# Designing a minibinder against a Chryseobacterium DUF306 protein

The binder covered a surface of a Chryseobacterium DUF306 domain-containing protein made of several strands, an acidic loop and short helical stretches. Exposed hydrophobic side chains lay there among charged ones of both signs. The 94-residue minibinder met this surface mainly through its fourth and fifth helices.

Target sequence: MKQKYFLFLFCSLITVSCMADKEDLIGRYSYHSNQLTDSLILKDDLYIHKIFNKDSLMYEGSGNWNLHANRITLMGFYNNENDPMEEPLSNEAAEKFLMRASCPVYKQGKEITIEINADEGIEYKKEAEKE

Starting binder sequence: SSELARKLDIIFDEAEKLGVDEKLVEAVGPGENAREVVKEFLKDELVRADVEYMYGVYLQYKDEPGGEEILRQHLRRFFRYLLDLVRERQRRRQ

Predicted complex (target, then binder):
């Protein structure tokens, strides 16, 4: 009797990481570090990437993306892993650092996360959808 | 193919020179060769595309003034991806 309730309670506490599809990923994502806001907007086949220092737009780019086996691939993605972006790069300078970024995607119910750098705790979290 | 394996070896040589391979080698562990483990991933079309892309970046910047920093940044991202694959591989083997 108690083992049955324990198994039921245990199963209810198990976190299930579901397979995401492309429609699940469409939306707005953000990452915050110090004064920077890193915003990623996923549309059908296009993403928009913006980095703000407070309210000032420091970088804006776009590219194609695709999803395969719970990994997102972002084409032409600007990612400077030396330091958090403390000073703006010109669009011309940023062009030399555009990458093919392949990142794991985790889905738990409606919570979706794109893990840019697990070791540094850098991840995009999907924002709650609005009308 | 043997051509992609050669390109991957060149990429690995550059990564070792620039000090961006350390976490990957650590994750693979002392019982296996990191380059041979990564070559297992060449069966994946996306990995093959990433190797071709990274090799193109290497060719573009290897002889450029200031090219080391550009290469270091690209290699860090590429090795981050490889590290994810290695960590997943090691979990499956437990």
């Amino acid at each position: 009797m108690k083992q049955k309730y324990f198994l039921f309670l245990f199963c209810s506490l198990i976190t299930v990481s579901c397979m995401a599809d492309k429609e699940d990923l469409i939306g707005r994502y953000s990452y915050h570090s110090n004064q920077l806001t890193d915003s990623l907007i996923l549309k059908d086949d296009l993403y928009i990437h913006k980095i703000f220092n407070k309210d000032s737009l420091m970088y804006e780019g776009s590219g194609n993306w695709n999803l395969h086996a719970n990994r997102i691939t972002l084409m032409g993605f600007y990612n400077n892993e030396n330091d958090p972006m403390e000073e703006p790069l010109s669009n011309e300078a940023a062009e030399k650092f555009l990458m093919r970024a392949s990142c794991p995607v985790y889905k738990q119910g409606k919570e979706i996360t794109i893990e840019i750098n697990a070791d540094e705790g850098i991840e995009y979290k999907k924002e709650a959808e609005k009308e | 193919s043997s051509e992609l394996a050669r390109k991957l070896d060149i990429i690995f040589d550059e990564a070792e020179k620039l000090g961006v391979d350390e976490k990957l080698v650590e994750a693979v562990g002392p019982g296996e060769n990191a380059r041979e483990v990564v070559k297992e991933f060449l069966k994946d079309e996306l990995v093959r595309a990433d190797v071709e892309y990274m090799y193109g970046v290497y060719l573009q910047y290897k002889d450029e003034p200031g090219g080391e920093e550009i290469l270091r940044q690209h290699l860090r991202r590429f090795f981050r991806y490889l590290l994810d694959l290695v960590r997943e591989r090691q979990r499956r083997r437990q």

Nothing was measured in a lab: all structures were predicted, and every effect was judged from the computed interface. Each trial changed the working design, meaning the best binder so far, and was compared with it. All changes were in the binder.

## The surface around target Phe97 and Met99

Trial 1 made I70F+R87K. Binder Ile70 had packed on target Lys96 and Phe97, while binder Arg87 had formed a salt bridge with target Asp119. The predicted effect was negative, and the starting design was kept. Both new residues held the same partners, but the pose shifted and binder Tyr53 lost target Leu98 and Arg100. The bulkier ring may have nudged the binder out of place.

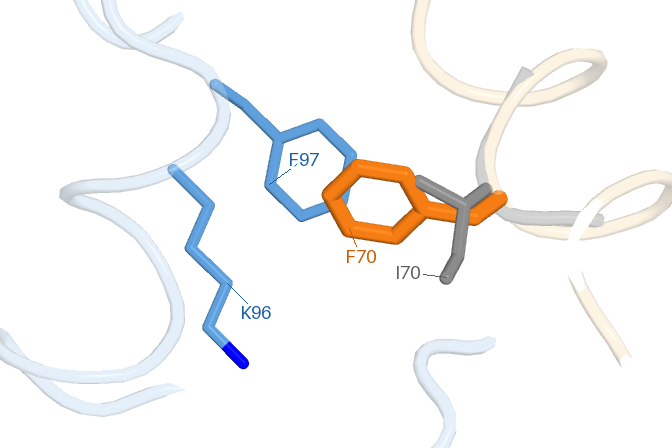
I70F beside target Lys96 and Phe97, with the old binder laid onto the new pose, the old side chain gray, the new one orange and target residues blue. Only one of the repeated predictions is pictured each time, with dashes for its possible hydrogen bonds; the description keeps to bonds found in a majority of the models.

Trial 2 made Y53F+Q73Y. Tyr53 had hydrogen-bonded to the target's Leu98 backbone and packed on Met99 and Arg100; Gln73 had touched target Asn82 and Phe97. The pair scored above the start and became the working design. Phe53 kept only Met99, while Tyr73 packed on target Tyr78, Asn79 and Phe97 and hydrogen-bonded to the backbones of the last two. A ring tying the loop to Phe97 plausibly helped, though neither change was tested alone.

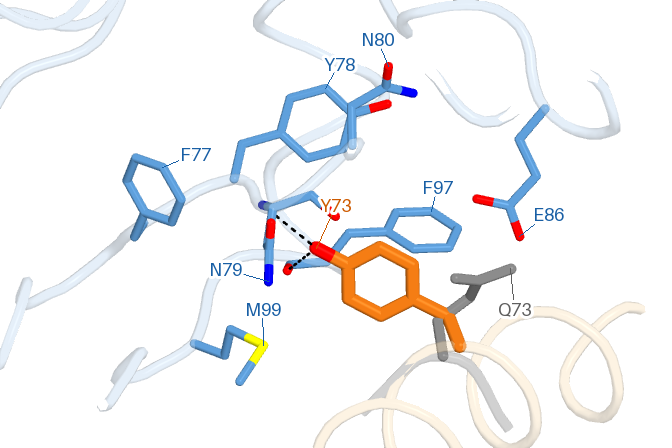
Q73Y with target Tyr78, Asn79 and Phe97.

## The acidic loop and its neighbours

In trial 3, R77K+D84R replaced an arginine that touched target Asn79, Met99 and Glu86, and an aspartate paired with target Arg71. The modelled interface deteriorated. Lys77 formed a salt bridge with target Glu81 instead of Glu86, and Arg84 reached target Pro104, Tyr106 and Glu115. These gains apparently did not repay the loss of the Arg71 pairing and of the bridge from binder Lys23 to target Asp119.

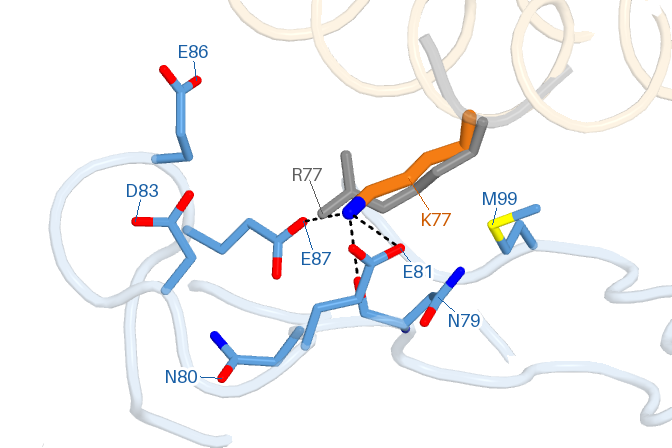
R77K near target Asn79, Glu81, Glu86 and Met99.

Trial 4, I70Y+R77W, altered the isoleucine on target Lys96 and Phe97 and the arginine bridging to target Glu86. It scored far below the working design. Tyr70 kept the isoleucine's partners, and Trp77 packed broadly, from target Asn79 to Asn117, but made no salt bridge or hydrogen bond. Packing was probably a poor substitute for positive charge beside an acidic loop.

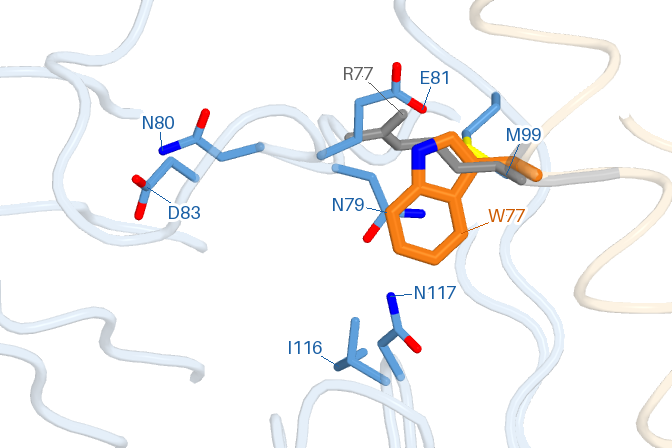
R77W among target Asn79, Glu81, Met99, Ile116 and Asn117.

Trial 5 introduced F53W+Y73D, where Phe53 had rested on target Met99 and Tyr73 had spanned target Tyr78, Asn79 and Phe97. This was predicted to weaken binding greatly. Trp53 added target Arg100, but Asp73 retained only Phe97, and binder Arg77 lost its bridge to target Glu86. A carboxylate likely suited neither the aromatic neighbour nor the acidic loop.

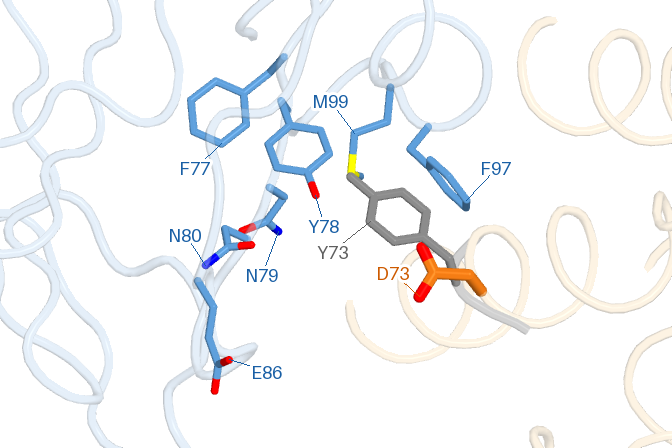
Y73D with target Tyr78, Asn79, Glu86 and Phe97.

Trial 6 combined E26R+R77Q. Glu26 had no stable contact with the target, whereas Arg77 engaged its Asn79, Glu86 and Met99. The predicted effect was negative. Arg26 also made no lasting contact, and Gln77 hydrogen-bonded to target Asn79, Glu81 and Asn82. Neutral hydrogen bonds seemed unable to replace the salt bridge.

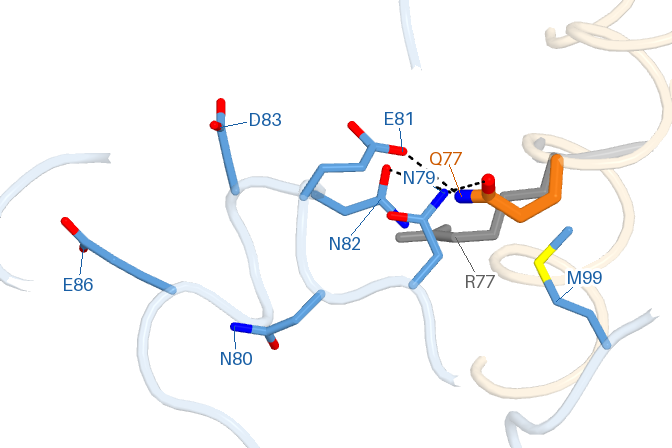
R77Q beside target Asn79, Glu81, Asn82 and Met99.

## Across the central strands

Trial 7 made D50L+F79M. Binder Asp50 had formed a salt bridge with target Arg100, and binder Phe79 had no steady partner on the target. The variant scored far below the working design. No reliable pose emerged, so new contacts could not be read. Leucine may have left Arg100 without a polar partner, or methionine may have disturbed the binder's own packing.

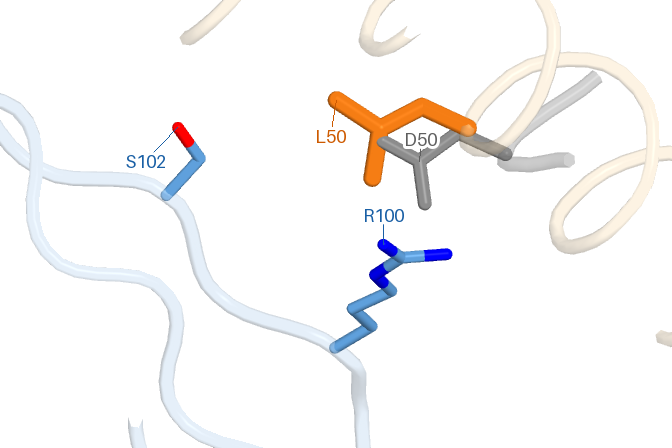
D50L with target Arg100 and Ser102.

In trial 8, Y73Q+Y81W changed the tyrosine linking the target's loop to Phe97 and the one lying on target Arg71 and Ser102. The modelled interface deteriorated sharply. Gln73 touched target Asp83 and Phe97 without the backbone hydrogen bonds, while Trp81 lay along target Met99 to Ser102, away from Arg71. Either the lost anchoring or the larger ring could have been responsible.

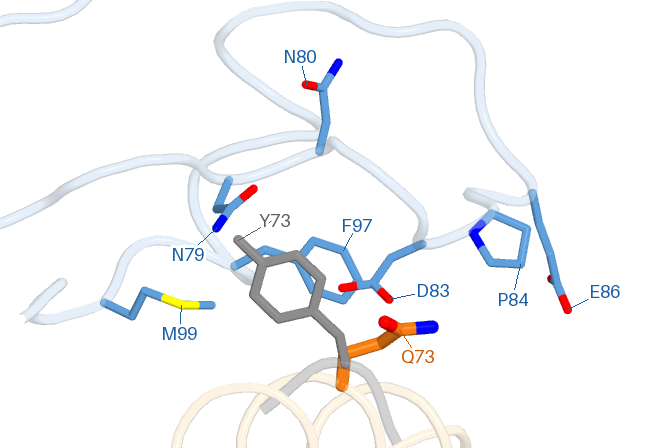
Y73Q near target Asn79, Asp83 and Phe97.

Trial 9, R77F+R80N, replaced binder Arg77, which bridged to target Glu86, and binder Arg80, which bridged to target Glu81 and packed on Asn117. The predicted effect was strongly negative. The phenylalanine still packed on target Asn79 and Met99, but the asparagine only grazed Glu81 and Asn117. Stripping both positive charges from beside the acidic loop was the likely cause.

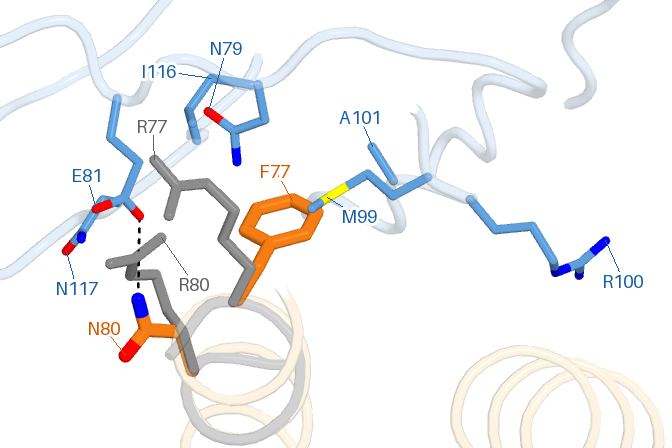
R77F+R80N with target Asn79, Glu81, Met99 and Asn117.

## The flanks at target Lys96 and Asp119

Trial 10 made H74E+R87G. His74 had hydrogen-bonded to the target's Lys96 backbone and packed on Phe97; Arg87 had paired with target Asp119. Binding was predicted to weaken severely, and the model could not place the binder with confidence. Glutamate cannot ordinarily donate a hydrogen bond to a backbone carbonyl, and glycine offers no charge and loosens helices, so both flanks may have suffered.

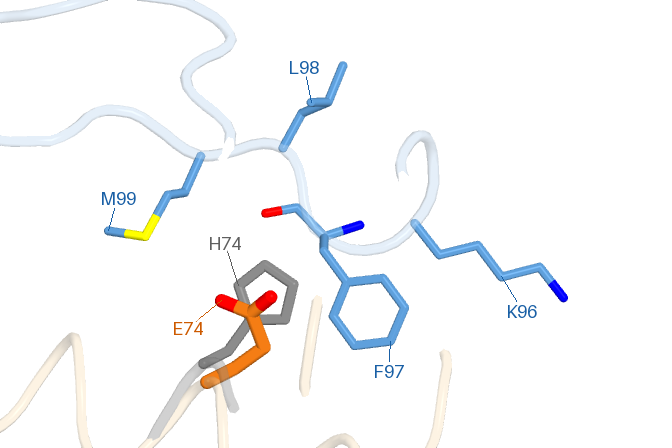
H74E laid onto the earlier design's pose, beside target Lys96, Phe97, Leu98 and Met99.

Trial 11, D84P+R87F, changed the binder residues that formed salt bridges with target Arg71 and Asp119. It scored far below the working design. Neither replacement held a steady target contact, and binder Lys23 also lost Asp119. Besides removing charge pairs, the changes put a proline into the fifth helix, which probably distorted it.

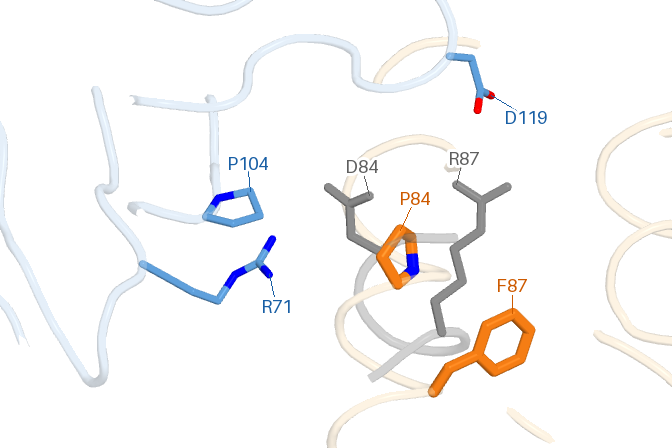
D84P+R87F with target Arg71, Pro104 and Asp119.

Trial 12 introduced R80L+Y81F. Arg80 had engaged target Glu81 and Asn117, and Tyr81 had packed on target Arg71 and Ser102. The modelled interface deteriorated. Phe81 preserved the tyrosine's packing, whereas Leu80 hardly reached the arginine's partners. Binder Arg76 picked up target Glu81, but binder Arg77 lost target Glu86. The missing charge at position 80 seemed the likelier cause.

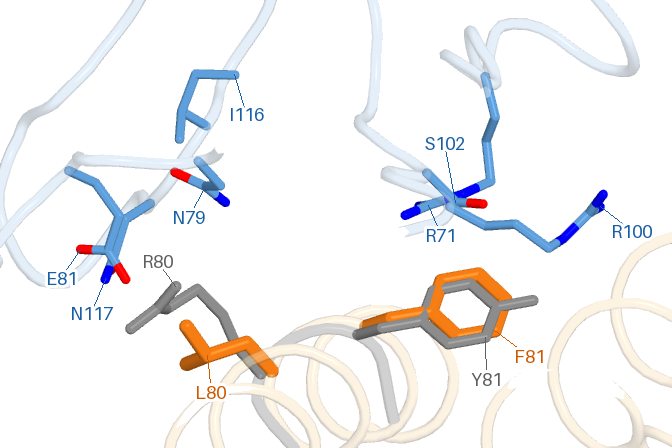
R80L+Y81F among target Arg71, Glu81, Ser102 and Asn117.

In trial 13, K23R+L83F altered a lysine bridging to target Asp119 and a leucine that just brushed it. The predicted effect was negative. Arg23 kept the bridge and Phe83 made no stable contact, but binder Arg87 lost Asp119. The larger side chains may have upset the arrangement around that aspartate.

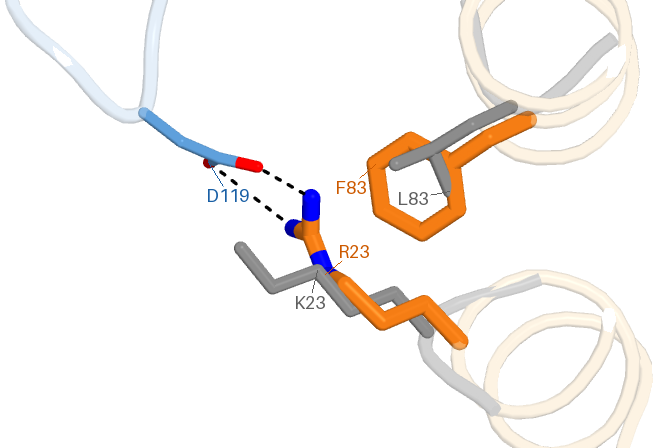
K23R+L83F near target Asp119.

## The stretch from target Phe97 to Ser102

Trial 14 made D50Q+Y73A. Asp50 had paired with target Arg100, and Tyr73 had contacted target Tyr78, Asn79 and Phe97. The variant scored above the working design and replaced it. Gln50 packed on Arg100 and hydrogen-bonded to its backbone, while Ala73 touched only Phe97. Binder Phe53 gained target Arg100, and binder His74 gained target Met99. A closer fit along this strand may have outweighed the lost tyrosine contacts.

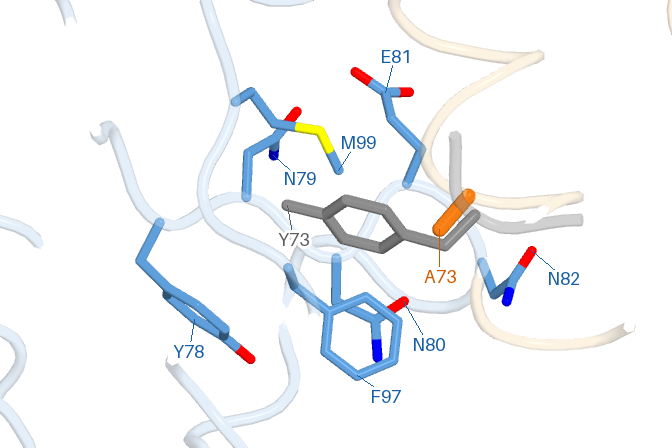
Y73A with target Tyr78, Asn79, Asn82 and Phe97.

Trial 15 combined F53Y+H74W. Phe53 had packed on target Met99 and Arg100, and His74 on target Phe97 and Met99 while hydrogen-bonding to the Lys96 backbone. The predicted effect was strongly negative, with no dependable pose. Since the starting design had accommodated Tyr53, crowding by the tryptophan was the more plausible explanation.

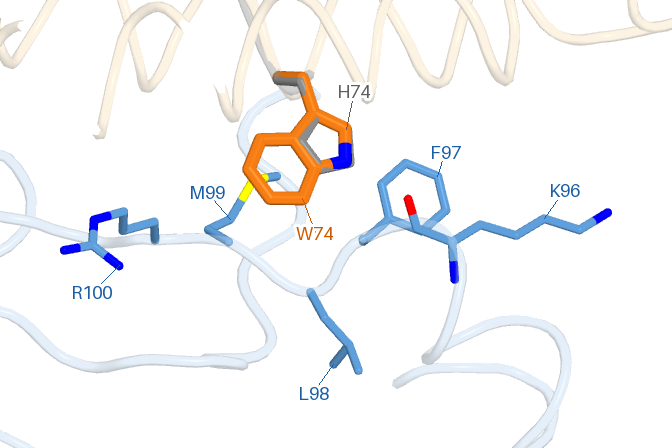
H74W laid onto the earlier design's pose, near target Lys96, Phe97, Met99 and Arg100.

Trial 16, F53V+A73N, changed the ring on target Met99 and Arg100 and the alanine on target Phe97. The modelled interface deteriorated greatly. Asn73 still touched Phe97, but Val53 left Met99 and scarcely reached Arg100, and binder Gln50 lost its backbone hydrogen bond. Valine was probably too short to cover this strand, and the polar asparagine may have added to the cost.

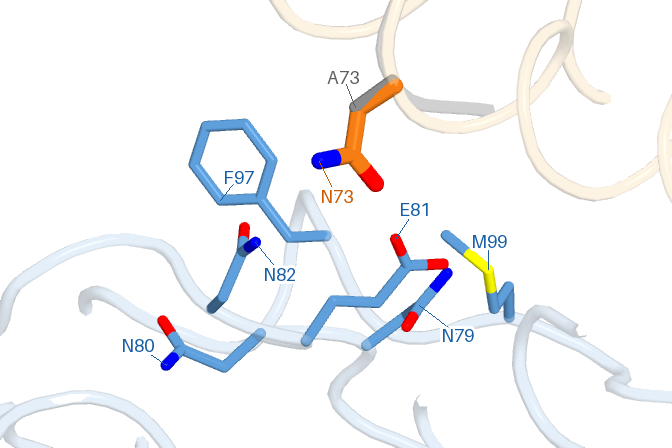
A73N beside target Asn79, Asn82 and Phe97.

## Around target Arg71 and the loop

Trial 17 made K23H+Y81F. Lys23 had bridged to target Asp119, and Tyr81 had lain on target Arg71 and Ser102. The variant scored about level with the working design, which was kept. His23 had no steady contact, Phe81 packed as the tyrosine had, and binder Arg80 lost its bridge to target Glu81. Neither the lysine's bridge nor the tyrosine's hydroxyl appeared essential here.

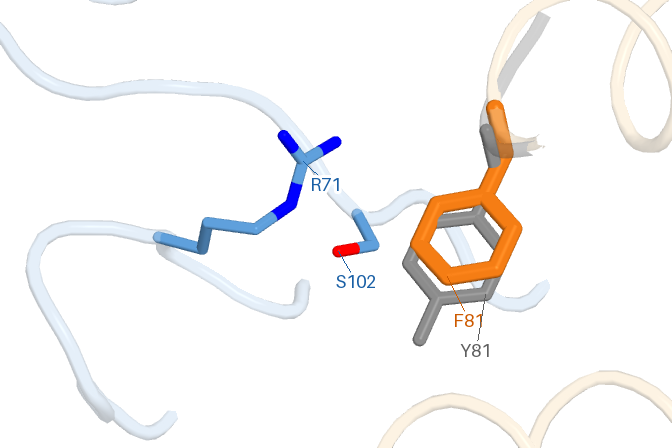
Y81F with target Arg71 and Ser102.

Trial 18 introduced A73Y+E88R. Ala73 had touched target Phe97, and Glu88 had no lasting target contact. This was predicted to strengthen binding, and both changes were kept. Tyr73 recovered its packing and backbone hydrogen bonds at the target's loop and Phe97. Arg88 hydrogen-bonded to target Tyr106, despite lying near the like charge of target Arg71, and binder Gln50 added a hydrogen bond to target Arg100. The tyrosine's contacts likely complemented those of Gln50, though Arg88 may also have contributed.

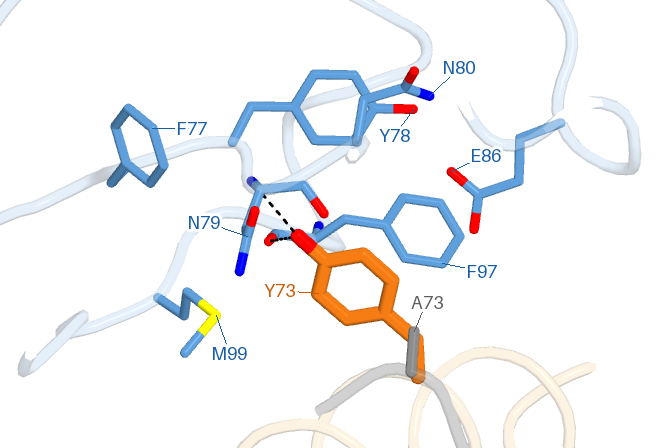
A73Y with target Tyr78, Asn79 and Phe97.

## The whole interface

The best design came from trial 18 and differed from the start by D50Q+Y53F+Q73Y+E88R. It scored far above the starting design, with a confidently predicted interface.

Final binder sequence: SSELARKLDIIFDEAEKLGVDEKLVEAVGPGENAREVVKEFLKDELVRAQVEFMYGVYLQYKDEPGGEEILRYHLRRFFRYLLDLVRRRQRRRQ

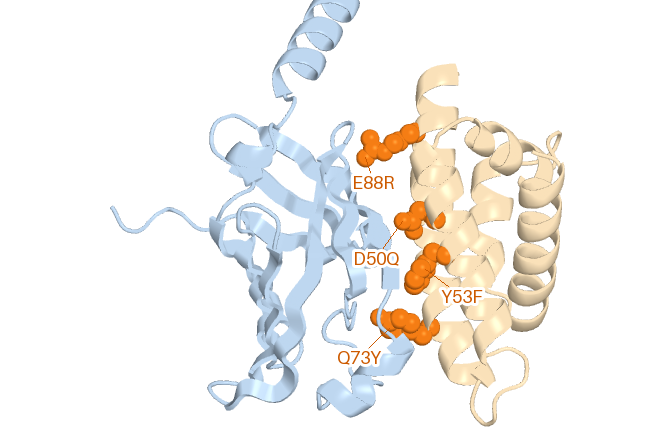
The final complex, with the target pale blue, the binder pale orange and side chains that differ from the start as orange spheres.

## What this target wants from a binder

Because changes came in pairs, preferences at single positions remained inferences. Along target Lys96 to Arg100, the predictions favored binder Gln50 for hydrogen bonding, Phe53 and Ile70 for packing, and the compact His74 for both. Tyr73 linked this stretch to the target's loop; alanine was tolerated there, while variants introducing aspartate, asparagine or glutamine scored poorly.

Around that centre, the predictions favored complementary charges: binder Arg77 and Arg80 facing the acidic loop, Asp84 facing target Arg71, and Arg87 facing target Asp119. Every variant replacing Arg77 or Arg87 scored lower, even with lysine. Binder position 81 accepted tyrosine or phenylalanine, Lys23 appeared dispensable, and Arg88 was accommodated beside target Tyr106.

The predictions argued against trading those central charge pairs for neutral side chains, placing leucine at 50, valine at 53 or glutamate at 74, enlarging the residues at 53, 70, 74 or 81, and putting proline or glycine into the fifth helix.